Student: The target is a putative bacterial 3-methyladenine DNA glycosylase, and the binder is a 90-residue minibinder.

Target sequence: MSRDQPRPLSRRFFATDPETLARKLLGCTLARTLPDGSRLAGTIVETEAYLGVRDTSSHTYGGRRTERVASMWARPGTLYVYFTYGMHFCMNISAGSEGVPVAVLLRAIEPTEGLDLLRAHRTGPKPRKKPLTDRDLCSGPARLCQALAIGRPHDGLDLTAGPVPELGALVIERRKTSPIADDQIAVGPRVGLSGNDEWTHAPLRFAIAGSPYTSRPRLKTGLGDGV

Starting design: MKKYKARIAYLDNGKLKTKEFEFETPDELMKIFVKFLTKYMDEDEIEDYLEAFPGMTLEQIIEKLNDNNKKYLGKDPKKAFDFIQIKEIK

Structure prediction before any mutation:
């Protein structure tokens, strides 16, 4: 591999329980190579863990194994992209091991490279009444997919591999800095869950404390609200 | 004026559930979207997403959603979840 290209994290990085992976991904660079070679990148600031067959809020609860969710069952580091409510895509990274359908939802990044193109993807063909700020580009799972030009064809993409013709690549790059310390991680319930059981309120959403690039509702700081 | 029915399928504690809404106008459909999407998106994100629809006729909006469903939901939409399907009421 050329010294000029970033190297993806190995499969071993993704082969862990989803809660550990969700925390470890914070502060890592998410890098998108488009089919034309253009690079888009940002720092992961918000994730959610989905604990598979026992998690009533997971797509794989009860062992659900349909064509739609097949990528959650794949080897760790496989992208699971799903289309929801006729309007948008969300992307997840499989974790654990092959046949164990746990995953991490990527919720937000702080954009660092390719901002003009990220903005173009988010804006569409007509002028917006409210101009997009850098914060608005990738501050939610649907926004993130739109900004990175990720959709249904990318379901099953291997995050440990280089570009695929007509799809490009999506990778997590090797960290050059220290991991985000636990006391800098805000924790709380996952977003958009419709139930009212223990999983609805489980503390499985993680964010870099204080980042303005996270989605809403914003997590309270990691130092606790009322401790 | 034609009437339409939106069927929204979703998972609730792992169980497939549906809700149905009747509407006749684009404005009514947008209110359904706003009401439903607040579970997943904040107000600014909903505004961003819905800006794709202004200026479209109701028929154009329905065609867009049905085309997306055909592309992305697979062969048996009755067993799919997290989707919106719209049909004319005769």
């Amino acid at each position: 591999m050329s010294r000029d290209q970033p190297r993806p994290l190995s499969r071993r990085f993704f082969a862990t329980d989803p809660e550990t992976l969700a925390r470890k991904l914070l502060g890592c660079t998410l890098a998108r190579t488009l089919p034309d070679g253009s690079r888009l990148a940002g720092t992961i600031v918000e994730t959610e863990a989905y604990l598979g067959v026992r998690d009533t809020s997971s797509h794989t609860y009860g062992g659900r194994r349909t064509e739609r969710v097949a990528s959650m069952w794949a080897r760790p580091g496989t992208l699971y992209v799903y289309f929801t409510y006729g309007m948008h895509f969300c992307m997840n990274i499989s974790a654990g091991s092959e046949g164990v359908p746990v995953a991490v939802l990527l919720r937000a990044i702080e954009p660092t490279e390719g901002l003009d193109l990220l903005r173009a993807h988010r804006t569409g063909p007509k002028p917006r009444k409210k101009p997009l700020t850098d914060r608005d580009l990738c501050s939610g799972p649907a926004r993130l997919c739109q900004a990175l030009a990720i959709g249904r064809p990318h379901d099953g993409l291997d995050l440990t591999a280089g570009p695929v013709p007509e799809l490009g690549a999506l990778v997590i790059e090797r960290r050059k800095t220290s991991p985000i310390a636990d006391d800098q991680i805000a924790v709380g319930p996952r977003v958009g869950l419709s139930g009212n059981d223990e999983w609805t309120h489980a503390p499985l959403r993680f964010a870099i404390a204080g980042s303005p690039y996270t989605s809403r509702p914003r997590l309270k700081t990691g130092l606790g609200d009322g401790v | 004026m034609k009437k339409y029915k939106a069927r929204i399928a979703y998972l609730d504690n792992g169980k497939l559930k549906t809700k149905e809404f009747e509407f006749e106008t684009p404005d009514e459909l947008m209110k359904i979207f706003v009401k439903f999407l607040t579970k997943y998106m904040d107000e600014d994100e909903i505004e961003d997403y819905l800006e794709a629809f202004p200026g479209m006729t109701l028929e154009q909006i329905i065609e867009k959603l049905n085309d997306n469903n055909k592309k992305y939901l697979g062969k048996d939409p009755k067993k799919a979840f997290d989707f919106i399907q719209i049909k004319e009421i005769k």

How does it sit?

Tutor: All structures and binding outcomes here are computed, not measured. The binder's Ile8, Phe36, Tyr40 and Ile84 gather around target Tyr85, whose backbone hydrogen-bonds to binder Asp82. Acidic residues in and beside helix 2 meet target arginines, while helix 3 lies against target Phe83 and Gly86.

Student: Is Y10M with D82Y a predicted gain, loss or neutral change for binding?

Tutor: A large loss, with no reliable pose. Tyr10 in strand 1 only grazes the target, but Asp82 in strand 3 forms a salt bridge with target Arg68, which tyrosine cannot do. Either substitution could be responsible.

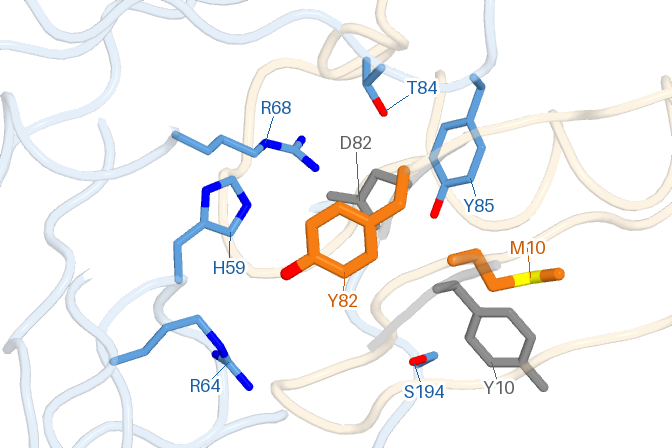
Y10M and D82Y are overlaid on the earlier pose near target Arg68, Tyr85 and Ser194, with old side chains gray, new ones orange and target residues blue. Each close-up shows one of several predicted models, with close polar atoms joined by dashes; the discussion ignores those that don't recur across predictions.

Student: Does I84V leave predicted binding intact?

Tutor: Yes, essentially untouched. In strand 3, isoleucine rests on target Tyr85 and the shorter valine hardly reaches it, suggesting that this contact adds little.

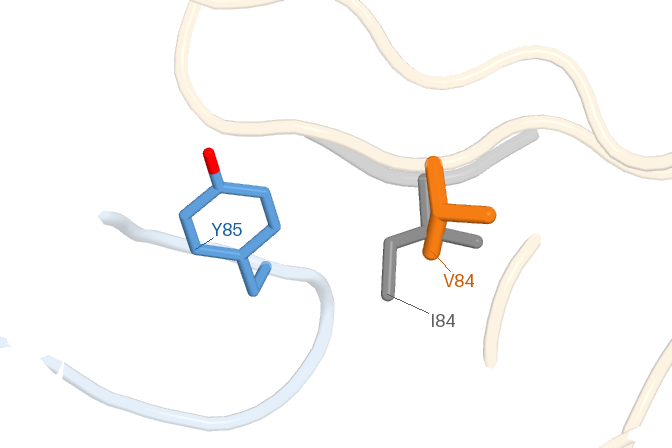
I84V is shown beside target Tyr85.

Student: How does L37F with Y72K change affinity?

Tutor: It is predicted to fall, and the pose becomes uncertain. Leu37 in helix 1 has no consistent contact, whereas Tyr72 in helix 3 lies against target Phe83, Phe89 and Arg152. Lysine may suit that aromatic, positive patch poorly, though it is not tested alone.

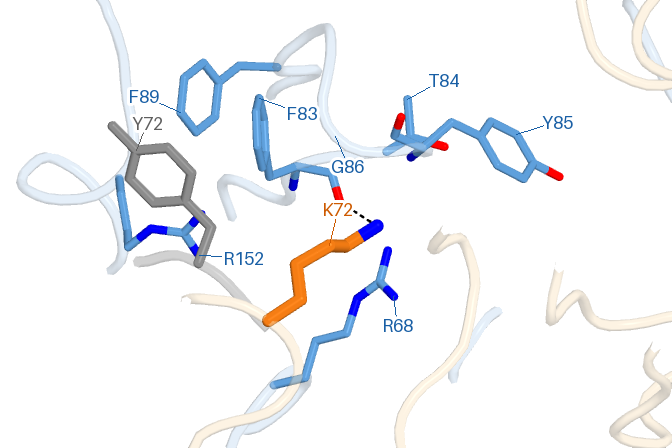
Y72K is shown near target Phe83, Phe89 and Arg152.

Student: Is L65T a gain, a loss or neutral?

Tutor: Neutral for predicted binding. The smaller threonine in helix 3 loosens leucine's contact with target Gly86, and binder Leu11 loses a hydrogen bond to target Ser194. Neither appears essential.

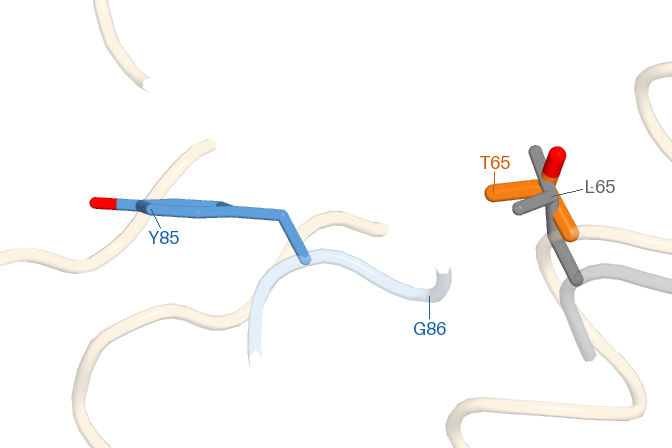
L65T is shown near target Tyr85 and Gly86.

Student: Does D48S preserve binding?

Tutor: Yes, the prediction hardly moves. In helix 2, aspartate's salt bridges to target Arg122, Arg128 and Arg143 give way to serine touching His88. Neighboring acidic residues may make that charge dispensable.

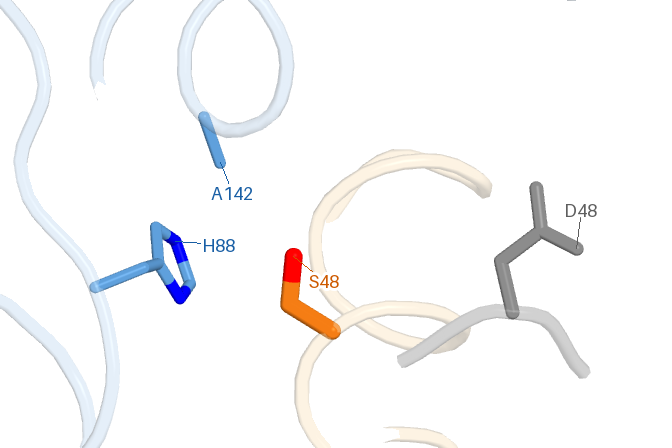
D48S is shown near target His88 and Ala142, with the old binder overlaid on the new pose.

Student: What does F83Y do to affinity?

Tutor: It raises predicted affinity, making this design the current lead. Either ring in strand 3 only brushes target Tyr85, so local contacts don't explain it. Elsewhere, binder Asp12 gains a hydrogen bond to target Ser194, which may contribute.

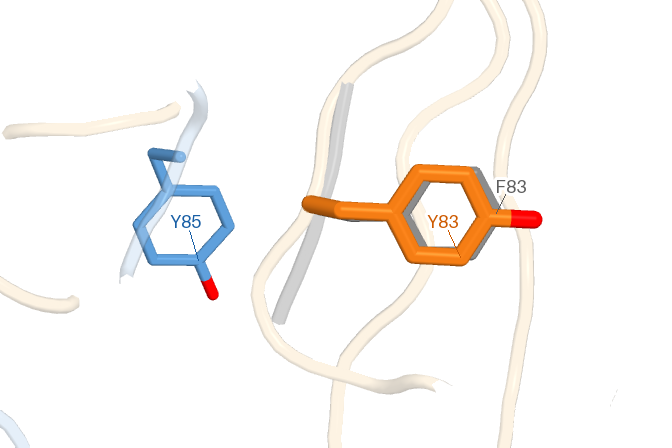
F83Y is shown beside target Tyr85.

Student: How would you label L37E with F53Y?

Tutor: A predicted binding loss, with a shifted pose. Leu37 now rests on target Tyr85; glutamate keeps that contact and adds hydrogen bonds to target Thr84 and His88. In helix 2, however, Tyr53 loses phenylalanine's contact with target Met87. Added polarity may suit these hydrophobic contacts poorly, but the two effects cannot be separated.

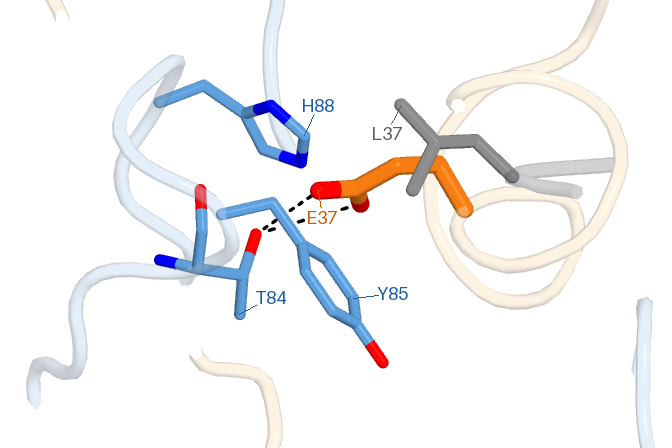
L37E is shown near target Thr84, Tyr85 and His88, with the old binder overlaid on the new pose.

Student: Does L11F with D82E leave binding intact?

Tutor: Yes, and predicted binding improves, so both join F83Y in the current lead. In strand 1, Leu11 makes only glancing contacts, while the larger phenylalanine settles against target Ser57 and Ser58. Glu82 keeps aspartate's charge and backbone pairing with target Tyr85, though it drops another hydrogen bond to that residue. Binder Glu43 also gains backbone pairing with target Arg216. The credit belongs to the pair.

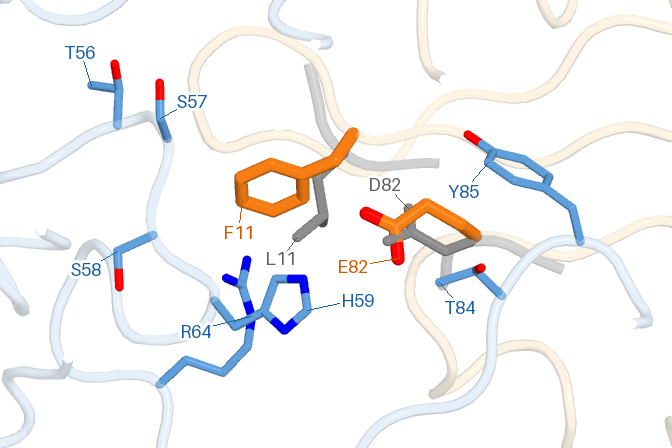
L11F and D82E are shown near target Ser57, Ser58, Thr84 and Tyr85.

Student: How does Y10A affect affinity?

Tutor: Predicted affinity rises, and this becomes the current lead. Both side chains merely skim target Tyr85. Binder Asp12 gains packing and a hydrogen bond to the backbone of target Ser194, while Tyr40 loses contacts. Removing the bulky ring may let strand 1 settle differently.

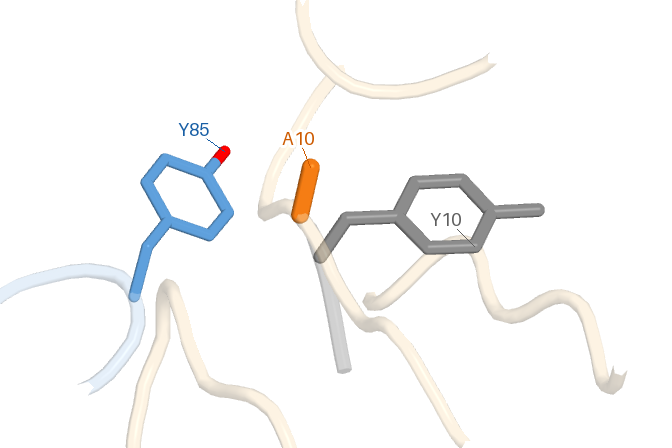
Y10A is shown beside target Tyr85.

Student: Is M41L with F81M a gain, a loss or neutral?

Tutor: A loss in predicted binding. Both sit in loops. Leu41 touches target Tyr85 as methionine does. Met81 keeps phenylalanine's contacts with target His59 and Arg64 but gives up Arg68 and Val69. This design alone cannot show which substitution matters.

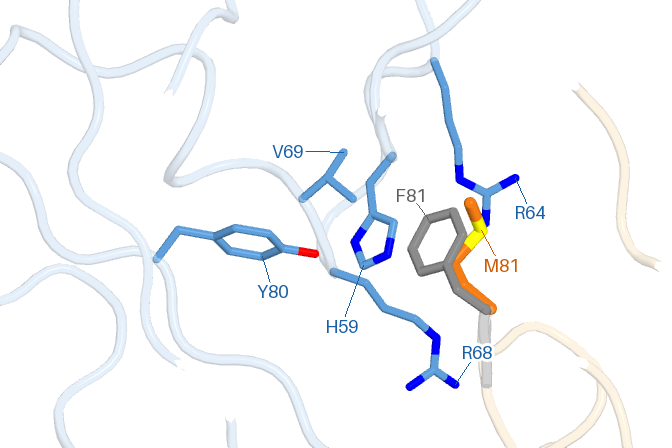
F81M is shown among target His59, Arg64, Arg68 and Val69.

Student: Does binding hold with I84V on the current lead?

Tutor: Yes, it is predicted to stay about level. This time valine does rest on target Tyr85, as isoleucine does, so either branched hydrophobic side chain seems adequate.

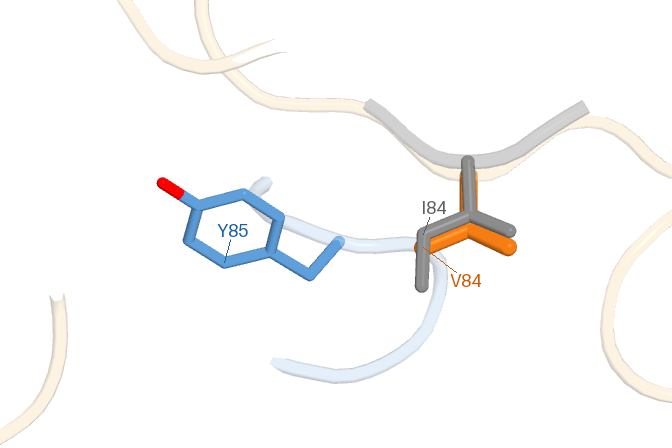
I84V is shown with target Tyr85.

Student: How does F81M alone change affinity?

Tutor: It probably leaves predicted affinity unchanged, although the contacts with target Arg68 and Val69 again disappear. That points to M41L, or the combination, for the earlier loss, which the contacts at position 41 don't explain.

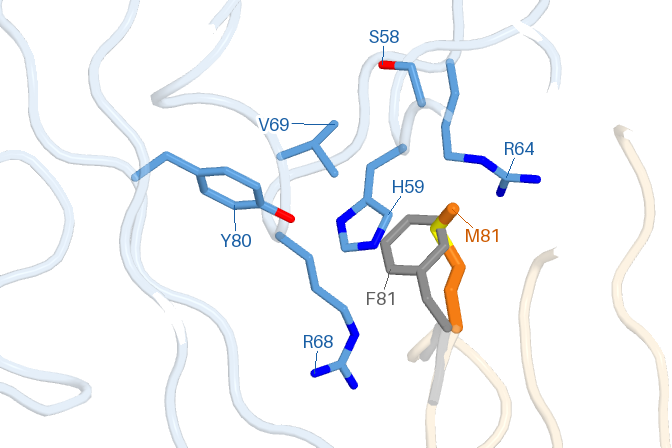
F81M is shown near target His59, Arg64, Arg68 and Val69.

Student: Which label fits L73Q?

Tutor: A predicted binding loss. In helix 3, glutamine keeps leucine's contacts with target Arg68 and Phe83, even adding a hydrogen bond to the latter's backbone. But binder Asp12 loses contacts with target Ser194. A polar amide may suit this aromatic neighbor less well than leucine.

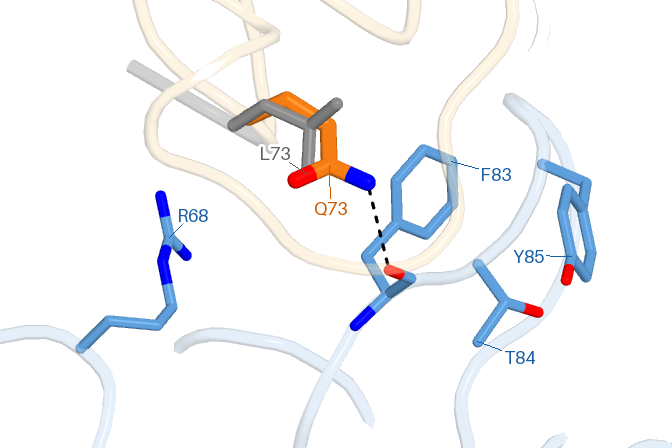
L73Q is shown near target Arg68 and Phe83.

Student: Does N13S leave binding intact?

Tutor: Yes, essentially untouched in the prediction. This loop asparagine leans on target Gly195, while the smaller serine only brushes it and its surroundings, so the contact seems optional.

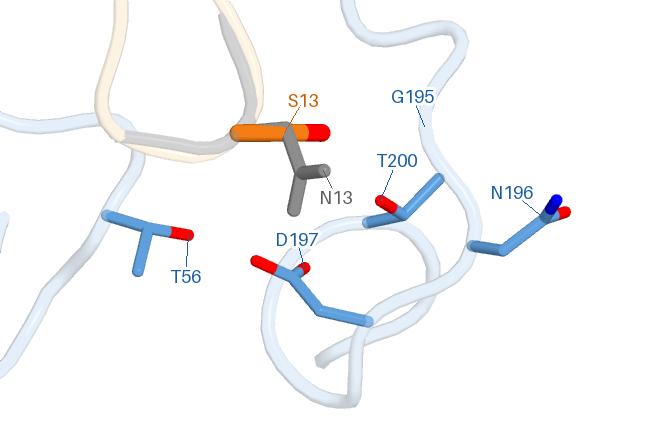
N13S is shown near target Thr56, Gly195 and Asp197.

Student: What happens to affinity with L73Q and D76N together?

Tutor: Predicted affinity drops sharply. Gln73 keeps leucine's contacts and adds hydrogen bonds to target Arg68 and Phe83. Loop residue Asp76 just reaches target Arg68, while asparagine makes no lasting contact. The drop exceeds that of L73Q alone, suggesting that negative charge helps here.

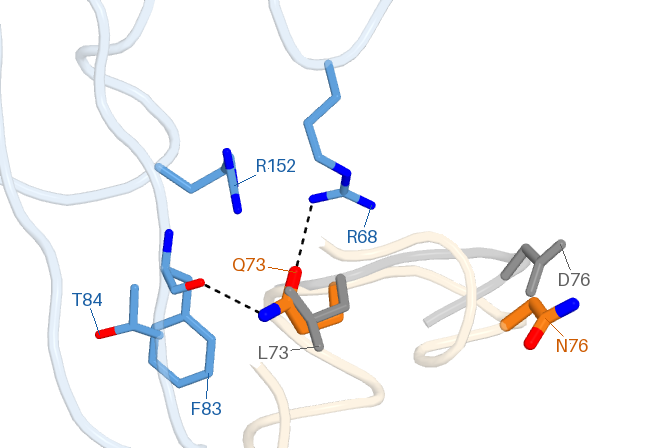
L73Q and D76N are shown near target Arg68, Phe83 and Arg152.

Student: Is E47D with E82Y a gain, a loss or neutral?

Tutor: A large predicted loss, leaving no dependable pose. Glu47 in helix 2 forms salt bridges with target Arg143 and Arg216, which the shorter aspartate may struggle to reach. Glu82 hydrogen-bonds to target His59 and lies against Thr84 and Tyr85, where tyrosine may be too bulky. Both designs with Tyr82 fare badly, though neither isolates it.

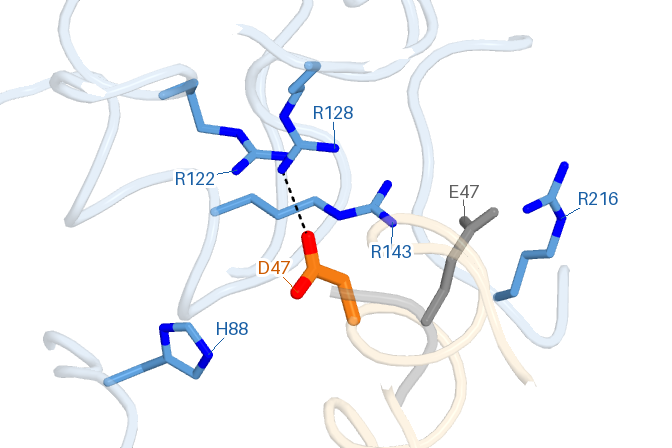
E47D is shown near target Arg143 and Arg216.

Student: Does A9G preserve binding?

Tutor: Yes, predicted binding is about the same. Alanine and glycine in strand 1 both scarcely meet target Tyr85, so the methyl group seems to offer little there.

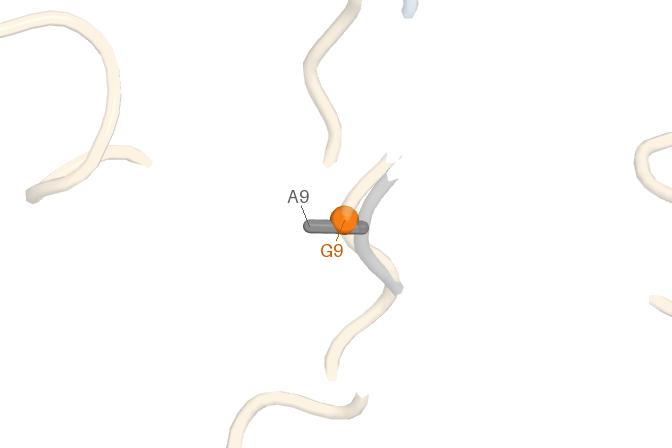
A9G is shown with no target residue close enough to draw.

Student: Which design is best overall, and what does this target want?

Tutor: The best combines Y10A, L11F, D82E and F83Y. It has a confidently modelled interface and is predicted to bind far better than the start.

Final design: MKKYKARIAAFDNGKLKTKEFEFETPDELMKIFVKFLTKYMDEDEIEDYLEAFPGMTLEQIIEKLNDNNKKYLGKDPKKAFEYIQIKEIK

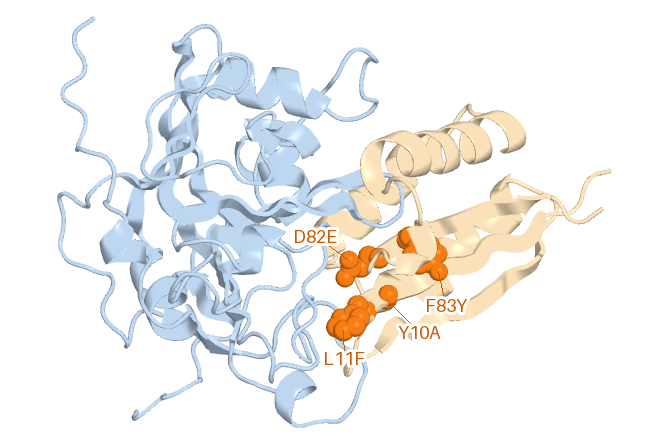
The final complex has the target in pale blue and the binder in pale orange, with changed side chains as orange spheres.

Tutor: The predictions favor hydrophobic side chains around target Tyr85, from binder positions 8, 37, 41 and 84, with an acidic residue at 82 pairing with its backbone. Binder Phe53 covers target Met87, while Tyr72 and Leu73 cover target Phe83. Acidic residues along helix 2, including Asp44 and Glu47, complement target Arg143 and Arg216.

They also favor a small residue at binder position 10, tyrosine at 83, Phe11 together with Glu82, and Asp12 reaching target Ser194. Positions 9, 13, 48, 65, 81 and 84 tolerate the substitutions tried singly.

They argue against glutamine at 73, especially with the charge at 76 removed. Less certainly, because these come only in pairs, they disfavor tyrosine at 82, lysine at 72, leucine at 41 and added polarity at 37 and 53.